Engineer: The target is a HEAT repeat protein from Pirellulaceae.

Target sequence: MPTKTNVASKNFMASADMTDAPITDQLRSLARGEEPLSTNEARKLLQAALSHASNRTVQRAAEMITEAEDASCTADLVKAYWRLKRNPLKKDPGCLGKTAIVKALVQIEHADMEVFRDGITYKQIEPHWKGEIDTAAELRGACAIGLVHFAPAMEVLNRCAVLLCDAWPEARLGAAQALGTLGQVDAAPLLRLKLLTGDSQAEVHGECCSALLKADREEGLAFVQTFLTSHDADQCVQTALALGEARLPGTFDILRSVWGRRAELNVRESLLLCIGLLRTTESQDFLLSLVDKRDIRTAADAVKALRLNGPLGDLRQRTEAAVEATESDALARVFREEWLD

Starting minibinder: MRLYTKEEIRRGRFGPEIMEEFLEELEEYIEEEPDEELEELYERVREEFERGRSAYDIMKEAEREHGDLISHFKAMRQFFNLLRFYERRLGV

The two are predicted to dock like this:
């Protein structure tokens, strides 16, 4: 007698799982361009997927719309969002469908704020075997980002102040990203307060640093760099990452100085990656100077950091030559692994 | 946690500690709610990890196949949060 489902049949009276396989394969094929579909055929496929009973199928369709930057299904995205708000623990477990839908609407720069204003306070508390989790935290963060282009700046500031205090890091991350996208100096006092009070997740600290550097470049730089002396190695690394991405004047000297002072190998390795993110001749020359047989560990870290500059001009050739000059098999392996085309 | 490159993540240098947390969480879940399919998943994941398959490939496959049950596991959520962070911040 077969069990409830057996491996060969999967279950015999049709189910959503049987329906999903052809749609999922068609979505994958469309995303890769492997089987050309007309614009109308592609839109009809995405519409069917967005109305599908399986929230995983809805999620996949919305993610694909995001990647393609395709606004043709906007109305279908909005309709699916409200459908998944009804009986959400049954229809959208994990908040997977709604979250992907909102991210697609953010990418499209959807001007109707009603979904974003609804989702930014939405909580979806689901049982977890060791308590409960809120599966809508990432949705709330994405909604904050969605408000930035079309909502009044004061609304964005007020809602992000609340979300920076959210119990879940995904919401706090999205709030920091929204404030960084807003880029207005009015966000600076809020971000300074958050950074001074701290966050248990170093990544949230880093996003707040990044947002402050966008909102208030000069005073933000002075404030943010004070966290490079933190005894919390993760906080130091996240601060350095925010600085490396911002690429403000003087950043190379700041990061190089901290690299010279910190002894922790993982911090030093990460600082070299952040120097690589600067993508300047000065940073490249410094990193190349570290590719030396006298310190193979630091040389390996520099080779990895140089890859973040990408294949610009002759940098690949210069890096390869420096690696060969060390005569280190270990370093040659690092170069092959990191510079793999 | 130090910063990882894309190639380091794909070679399994990121994720081993999170994988250990995932296996522990999955085992404890199965003890509370036995499920033959999840028991098979546990054994497969454990064996693949012990044989050196990257945590990146294992965790992505497990989420793809069983995400409706395990996507909310703390280890799975942590893994994808960090992965999205690295992909967004350290691309190229």
């Amino acid at each position: 007698m077969p069990t409830k489902t057996n491996v060969a049949s999967k279950n015999f009276m049709a189910s959503a799982d049987m329906t999903d396989a052809p749609i999922t394969d068609q979505l994958r094929s469309l995303a890769r361009g492997e089987e050309p579909l007309s614009t109308n055929e592609a839109r009809k496929l995405l519409q069917a997927a967005l109305s599908h009973a399986s929230n995983r199928t809805v999620q996949r369709a919305a993610e694909m719309i995001t990647e393609a930057e395709d606004a043709s299904c906007t109305a279908d995205l909005v309709k699916a969002y409200w459908r998944l708000k009804r009986n959400p623990l049954k229809k959208d477990p994990g908040c997977l469908g709604k979250t992907a839908i909102v991210k697609a609407l953010v990418q499209i720069e959807h001007a109707d704020m009603e979904v974003f204003r609804d989702g930014i306070t939405y909580k979806q508390i689901e049982p977890h075997w060791k308590g409960e989790i809120d599966t809508a935290a990432e949705l709330r963060g994405a909604c904050a980002i969605g408000l930035v282009h079309f909502a009044p700046a004061m609304e964005v500031l007020n809602r992000c102040a609340v979300l920076l205090c959210d119990a879940w890091p995904e919401a706090r991350l999205g709030a920091a990203q929204a404030l960084g996208t807003l880029g207005q100096v009015d966000a600076a006092p809020l971000l300074r307060l958050k950074l001074l009070t701290g966050d248990s997740q170093a990544e949230v600290h880093g996003e707040c640093c990044s947002a402050l550097l966008k909102a208030d470049r000069e005073e933000g730089l002075a404030f943010v760099q004070t966290f490079l002396t933190s005894h919390d190695a993760d906080q130091c690394v996240q601060t350095a990452l925010a600085l490396g991405e911002a690429r403000l004047p003087g950043t190379f000297d700041i990061l190089r100085s901290v690299w010279g002072r910190r002894a922790e190998l993982n911090v030093r390795e990460s600082l070299l990656l952040c120097i690589g993110l600067l993508r300047t001749t000065e940073s490249q020359d410094f990193l190349l100077s570290l590719v030396d047989k006298r310190d193979i560990r630091t040389a390996a870290d520099a080779v990895k950091a140089l890859r973040l500059n990408g294949p610009l001009g002759d940098l690949r050739q210069r890096t390869e030559a420096a690696v060969e000059a060390t005569e280190s098999d270990a370093l040659a392996r690092v170069f092959r692994e990191e510079w793999l085309d | 946690m130090r910063l990882y490159t894309k190639e380091e993540i794909r070679r399994g240098r990121f994720g081993p500690e999170i994988m250990e947390e995932f296996l522990e969480e999955l085992e404890e879940y199965i003890e509370e709610e036995p499920d033959e399919e999840l028991e098979e998943l546990y054994e497969r994941v454990r064996e693949e990890f012990e044989r050196g398959r990257s945590a990146y490939d294992i965790m992505k496959e497990a989420e793809r196949e069983h995400g409706d049950l395990i996507s909310h596991f703390k280890a799975m959520r942590q893994f994808f949060n960090l992965l999205r962070f690295y992909e967004r911040r350290l691309g190229v």

Analyst: All structures and outcomes here are computed predictions, not laboratory measurements.

Engineer: What does R44→F + N81→I do for the binder?

Analyst: This design ranks far better and becomes the parent. On binder helix 5, N81 hydrogen-bonds to target E170. Isoleucine gives up that bond but lies against target P169, E170, L173 and Q201, while binder Q78 gains a hydrogen bond to Q201. A nonpolar side chain plausibly suits this partly hydrophobic patch. Position 44, on helix 3, has no steady target contact either way, though its contribution cannot be separated out.

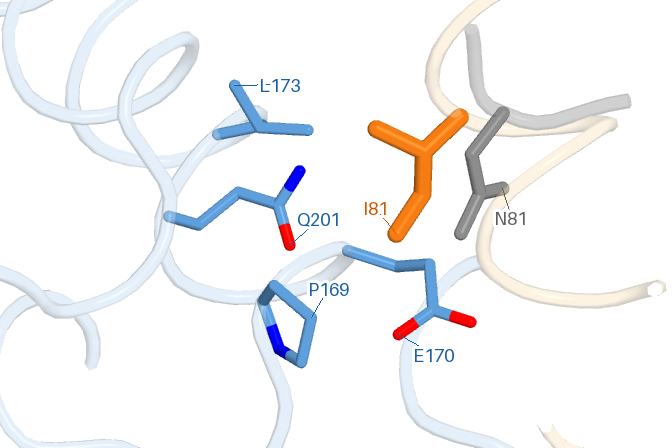
N81→I is shown with the old side chain gray, the new one orange, and target P169, E170, L173 and Q201 blue. Here and below, any dashes link polar atoms that lie close in one sampled model; the text counts only contacts that most of the models share.

Engineer: How about R2→K + Y29→A?

Analyst: It outperforms the parent in silico, so both substitutions stay. In the binder's opening loop, lysine keeps arginine's salt bridge to target E269 and its contact with N266. On helix 2, alanine still touches target W129. Binder M1 settles against target D234, V237 and Q238, while binder I81 loses L173 and Q201. The substituted positions keep the same partners, so their contacts do not explain the gain.

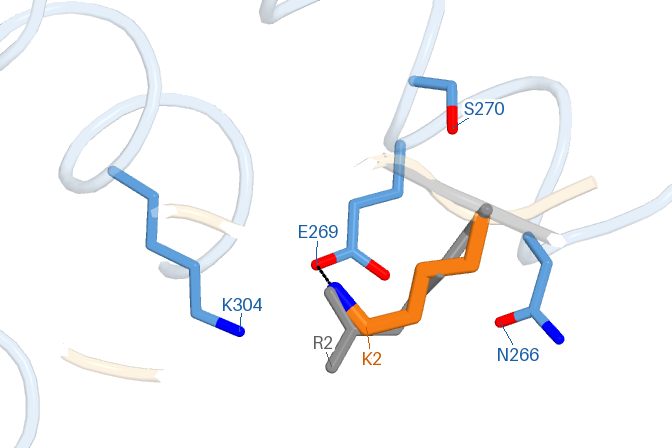
R2→K is shown beside target N266, E269, S270 and K304.

Engineer: And E47→R + D68→E?

Analyst: The ranking is about the same, and the parent stays. Position 47, on helix 3, makes no lasting target contact with either charge. On helix 4, glutamate keeps aspartate's negative charge and rests on the same target residue, P93.

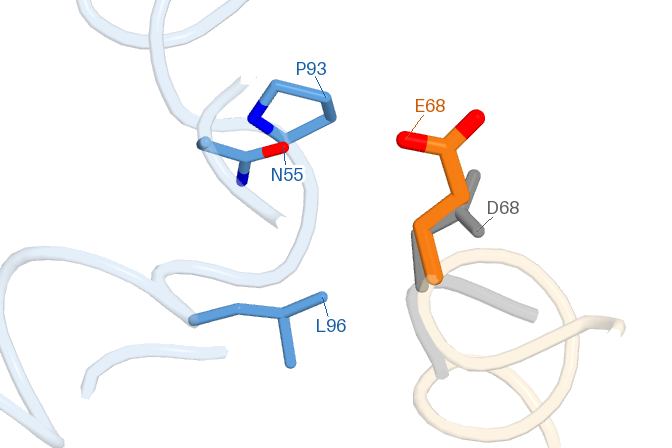
D68→E appears with target N55, P93 and L96.

Engineer: What happens with R11→P + D68→G?

Analyst: That is expected to be a much weaker binder. On helix 1, proline loses arginine's contact with target E337. Glycine only grazes target P93, G94 and L96, and binder M1 loses its packing. Both proline and glycine tend to destabilize helices, so either could be responsible.

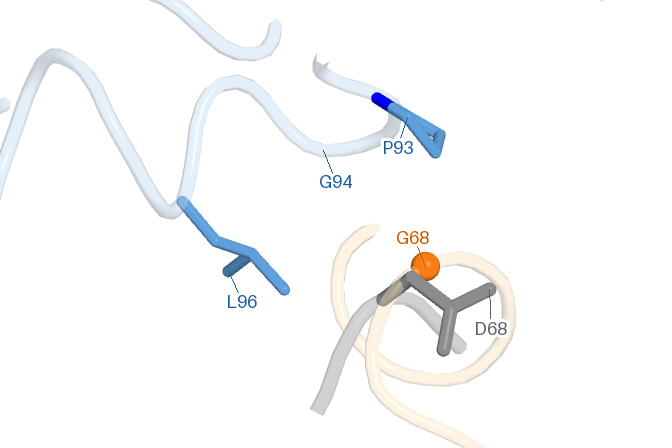
D68→G is drawn near target P93, G94 and L96.

Engineer: How does E25→W + E28→K fare?

Analyst: It ranks far worse. Both positions are on helix 2. Tryptophan makes fuller contact with target W129 than E25 does, but K28 loses the salt bridge to target K130 and most of its own contact with W129. Binder L82 also leaves target E203. Reversing a charge near a target lysine could hurt, but so could the added bulk.

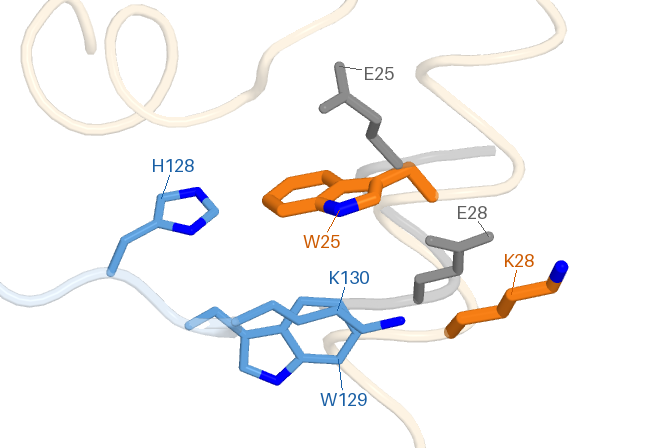
E25→W + E28→K is shown with target H128, W129 and K130.

Engineer: What about E7→A + E36→P + K74→L?

Analyst: This is a better predicted binder and becomes the parent. On helix 5, K74 has no steady partner, whereas leucine leans on target W168, a reasonable hydrophobic match. On helix 1, alanine keeps the contact with target E338 while removing a negative charge beside it. Position 36, on helix 3, stays off the interface. Binder T5 gains contact with target K304 and binder R89 hydrogen-bonds to target S210, although binder R88 nears the like charge of target K214. No single substitution can take the credit.

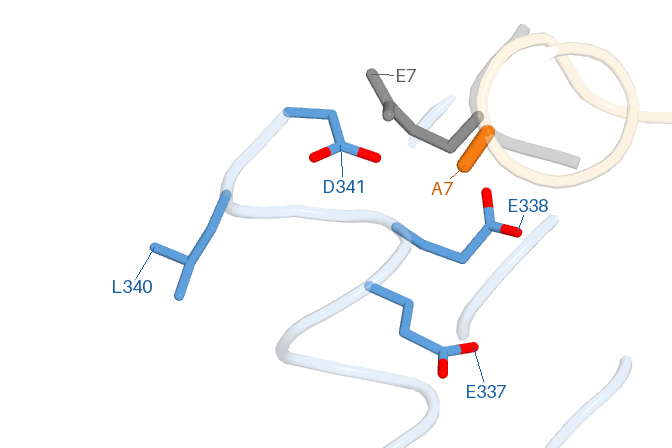
E7→A appears beside target E337, E338, L340 and D341.

Engineer: And R11→E + F73→Q + L90→I?

Analyst: The design underperforms in silico. E11 loses contact with target E337, perhaps through charge repulsion, and binder R13 loses its salt bridge there. In the loop before helix 5, glutamine only brushes target W129, where phenylalanine sits snugly. On helix 5, residue 90 switches from target L277 to L241. Binder H72 gains contact with target E126, but binder Q78 loses its hydrogen bond.

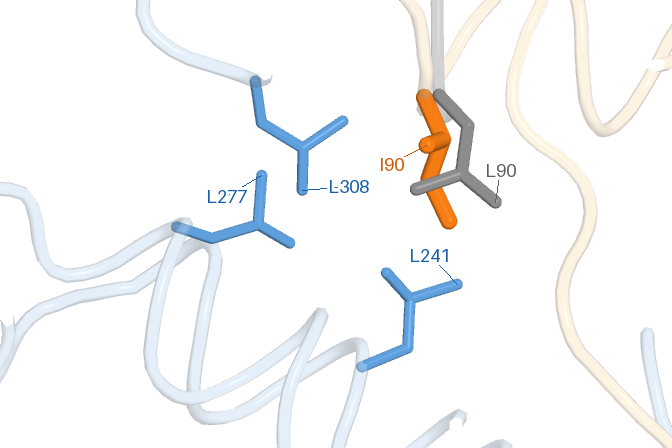
L90→I is drawn with target L241, L277 and L308.

Engineer: What comes of K2→N + R11→Y + L74→W?

Analyst: It is a far poorer predicted binder. The pose shifts: N2 loses the salt bridge to target E269, and Y11 leaves target E337 to skim S270 and L273. Binder M1 loses its hold on target D234 and V237. W74 adds target H128 and I133 to its W168 contact, and binder Y86 hydrogen-bonds to target E203 and Q238. Those gains apparently cannot offset the disruption at the binder's N-terminal end.

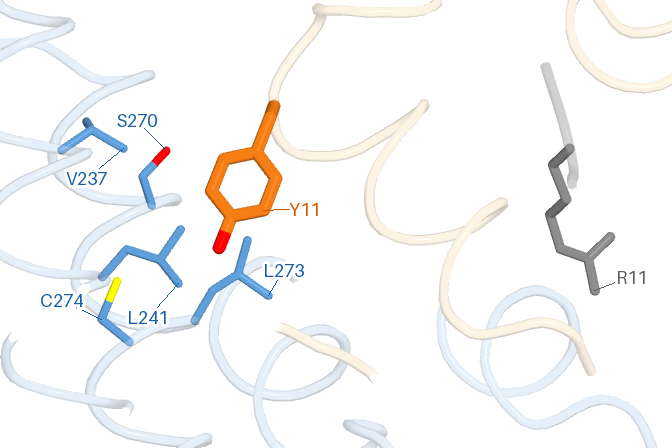
R11→Y is shown near target S270, L273 and C274, with the old binder laid onto the new pose.

Engineer: How about E28→K + R84→K?

Analyst: It ranks level with the parent, which is retained. K28 trades the salt bridge to target K130 for contact with W129. On helix 5, K84 preserves the salt bridge to target E138 and remains near K103, while binder R89 fits more closely against target E207. The K130 bridge therefore looks dispensable here, which cautions against blaming E28→K alone in the earlier pairing.

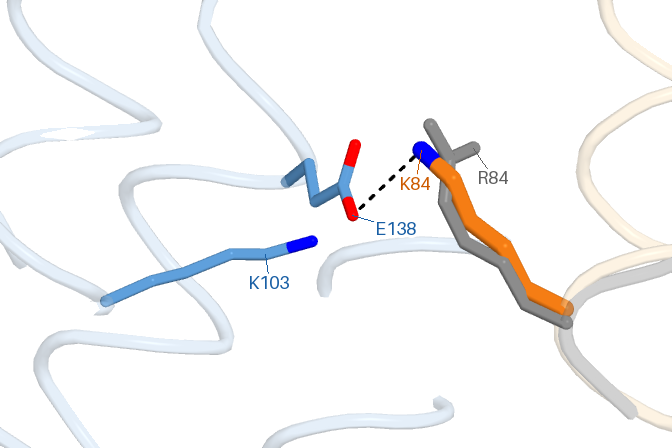
R84→K appears with target K103 and E138.

Engineer: What does E8→H + E32→D give?

Analyst: A much weaker binder is expected. In the parent, E8 on helix 1 forms a salt bridge with target K304, despite lying near the acidic E269 and E338. Binder E32, on helix 2, touches target W129. Histidine removes the negative charge and aspartate shortens the reach, but the design cannot be placed reliably, so its new contacts are unknown.

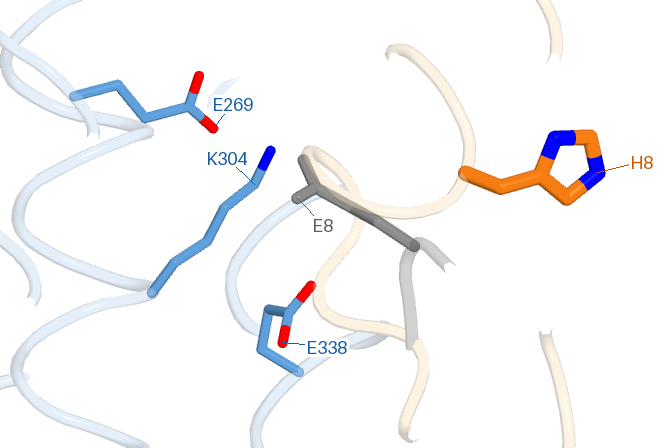
E8→H is shown with target E269, K304 and E338.

Engineer: And E8→H + I81→N?

Analyst: It ranks far worse, with no trustworthy binding arrangement. Besides removing the acid that pairs with target K304, it restores a polar residue where isoleucine meets target P169 and E170. The recurrence of E8→H casts suspicion on it, but the reversal at 81 could matter too.

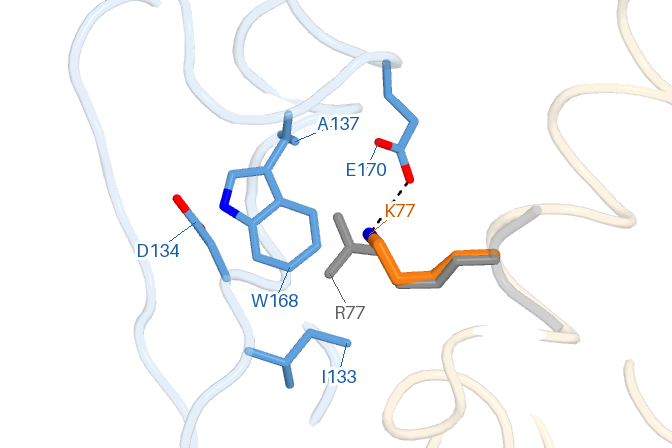
E8→H + I81→N is laid onto the parent's pose, near target P169, E170, E269 and E338.

Engineer: How does R77→K + R84→Y compare?

Analyst: It is a poorer predicted binder. On helix 5, K77 keeps the salt bridge to target E170 and the contact with W168, and adds I133, but loses arginine's hydrogen bond to the D134 backbone. Y84 exchanges the salt bridge to target E138 for a hydrogen bond to Q177. Binder M1 also loses its packing. The new contacts seem not to repay these losses.

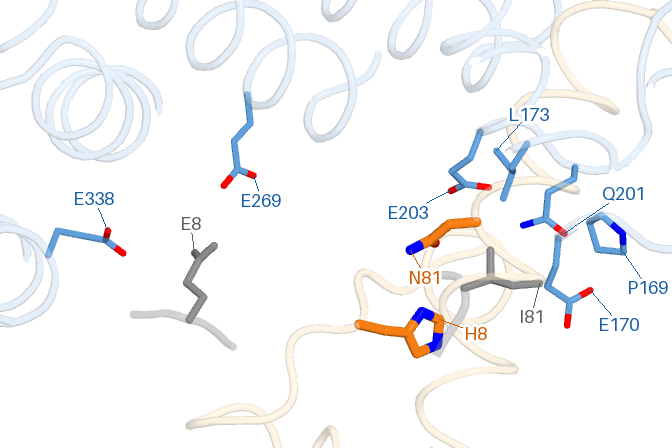
R77→K is drawn beside target I133, D134, W168 and E170.

Engineer: What about E65→K + R77→F?

Analyst: That design ranks worse. The backbone hydrogen bond between E65, on helix 4, and target R56 disappears, and lysine scarcely meets that similarly charged residue. F77 lies against target I133, W168 and E170, but cannot supply arginine's salt bridge or hydrogen bond. Binder L74 loses target W168, and binder M1 loses a backbone bond to target S270. Both designs altering 77 suggest that arginine's polar tip matters, though neither isolates it.

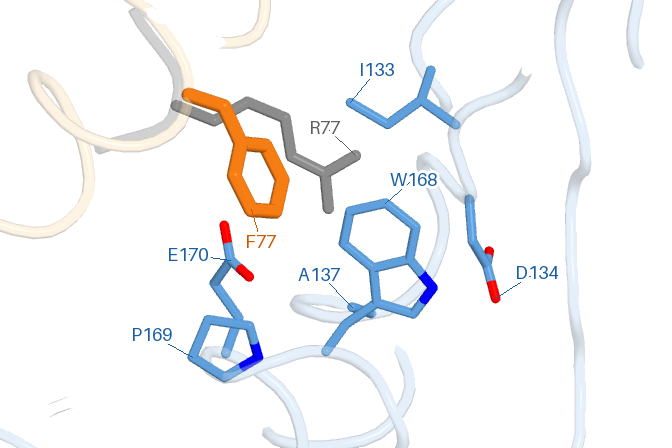
R77→F appears among target I133, D134, W168 and E170.

Engineer: And E8→W + R84→N?

Analyst: It underperforms by a wide margin in silico. The substitutions remove the charges that pair with target K304 and E138, in separate parts of the interface. Losing them is a plausible cause, but the placement is too uncertain to show what the new side chains do.

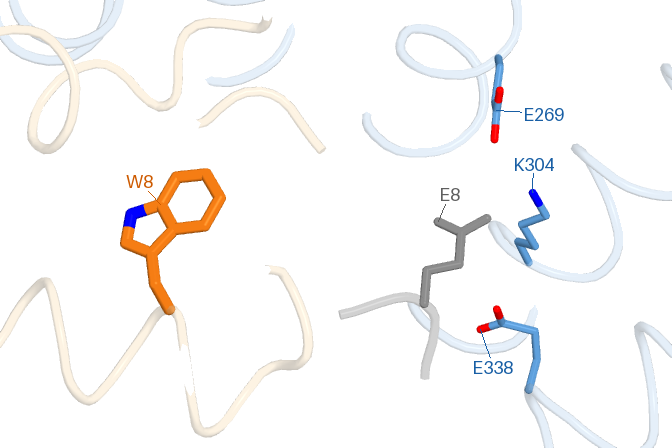
E8→W is laid onto the parent's pose beside target E269, K304 and E338.

Engineer: What is the result of A29→F + L90→V?

Analyst: This is expected to be a far weaker binder. In the parent, A29 touches target W129 and binder L90 reaches target L277. Phenylalanine might crowd its site, although the starting design accommodates tyrosine there. Valine is shorter than leucine and less suited to a helix. Without a dependable pose, both explanations are tentative.

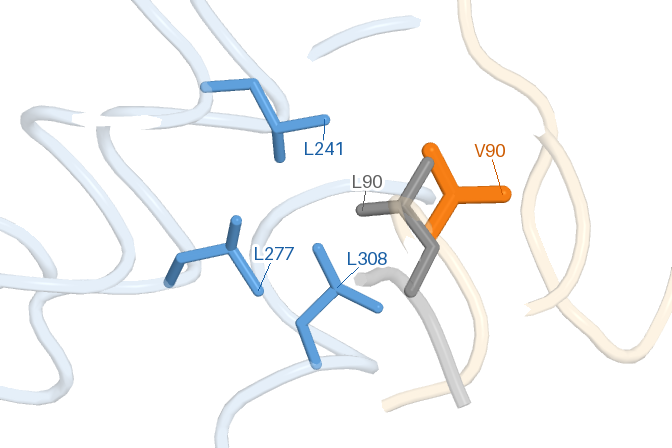
L90→V is shown near target L241, L277 and L308.

Engineer: How does T5→Y + R84→K do?

Analyst: It ranks far worse, and no convincing complex emerges. The parent's T5, in the opening loop, fits against target K304 and hydrogen-bonds to E338. A bulky tyrosine may be unable to do the same. Since K84 keeps its bridge to target E138 and is tolerated alongside E28→K, T5→Y is the likelier cause.

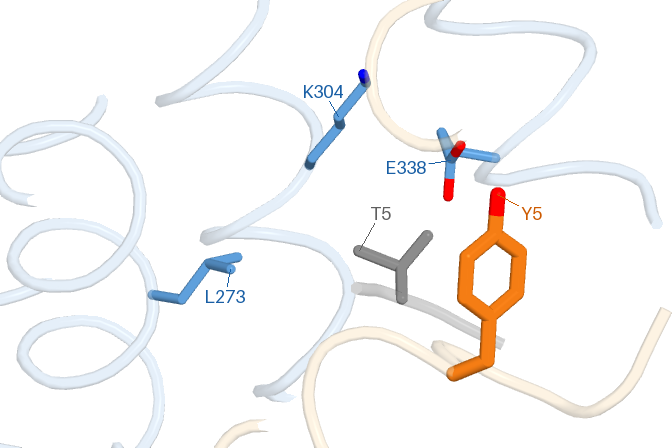
T5→Y appears with target L273, K304 and E338.

Engineer: Which design is best overall?

Analyst: The one carrying R2→K + E7→A + Y29→A + E36→P + R44→F + K74→L + N81→I. It ranks far better than the start, and its interface is predicted with confidence.

Final sequence: MKLYTKAEIRRGRFGPEIMEEFLEELEEAIEEEPDPELEELYEFVREEFERGRSAYDIMKEAEREHGDLISHFLAMRQFFILLRFYERRLGV

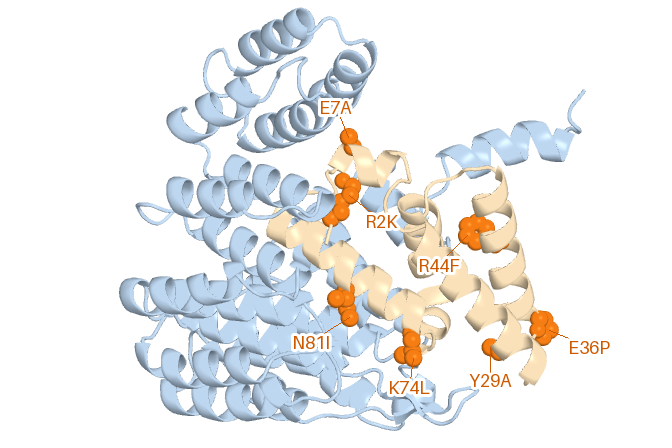
The whole final complex shows the target in pale blue, the binder in pale orange, and side chains differing from the start as orange spheres.

Engineer: What does this target want from a binder?

Analyst: The predictions favor a helix 5 that combines nonpolar and positive side chains. Binder L74 meets target W168, I81 meets P169 and E170, F85 meets L241, and L90 meets L277. Around them, binder arginines pair with target acids: R77 with E170, R84 with E138, R88 with E207, and R89 with E207 and E245. Lysine appears acceptable at 84. Support for F85, R88 and R89 comes from contacts alone.

At the binder's N-terminal end, they favor M1 and L3 against target V237, a positive residue at 2 for target E269, a small hydrogen-bonding residue at 5 for target E338, glutamate at 8 for target K304, and arginines at 11 and 13 near target E337. Binder helix 2 and F73 gather around target W129.

The predictions argue against replacing E8, R11 or R77, putting bulk at 5, using branched isoleucine or valine at 90, or placing proline or glycine at helical contact positions. These cautions are inferences, since every design changes several residues together.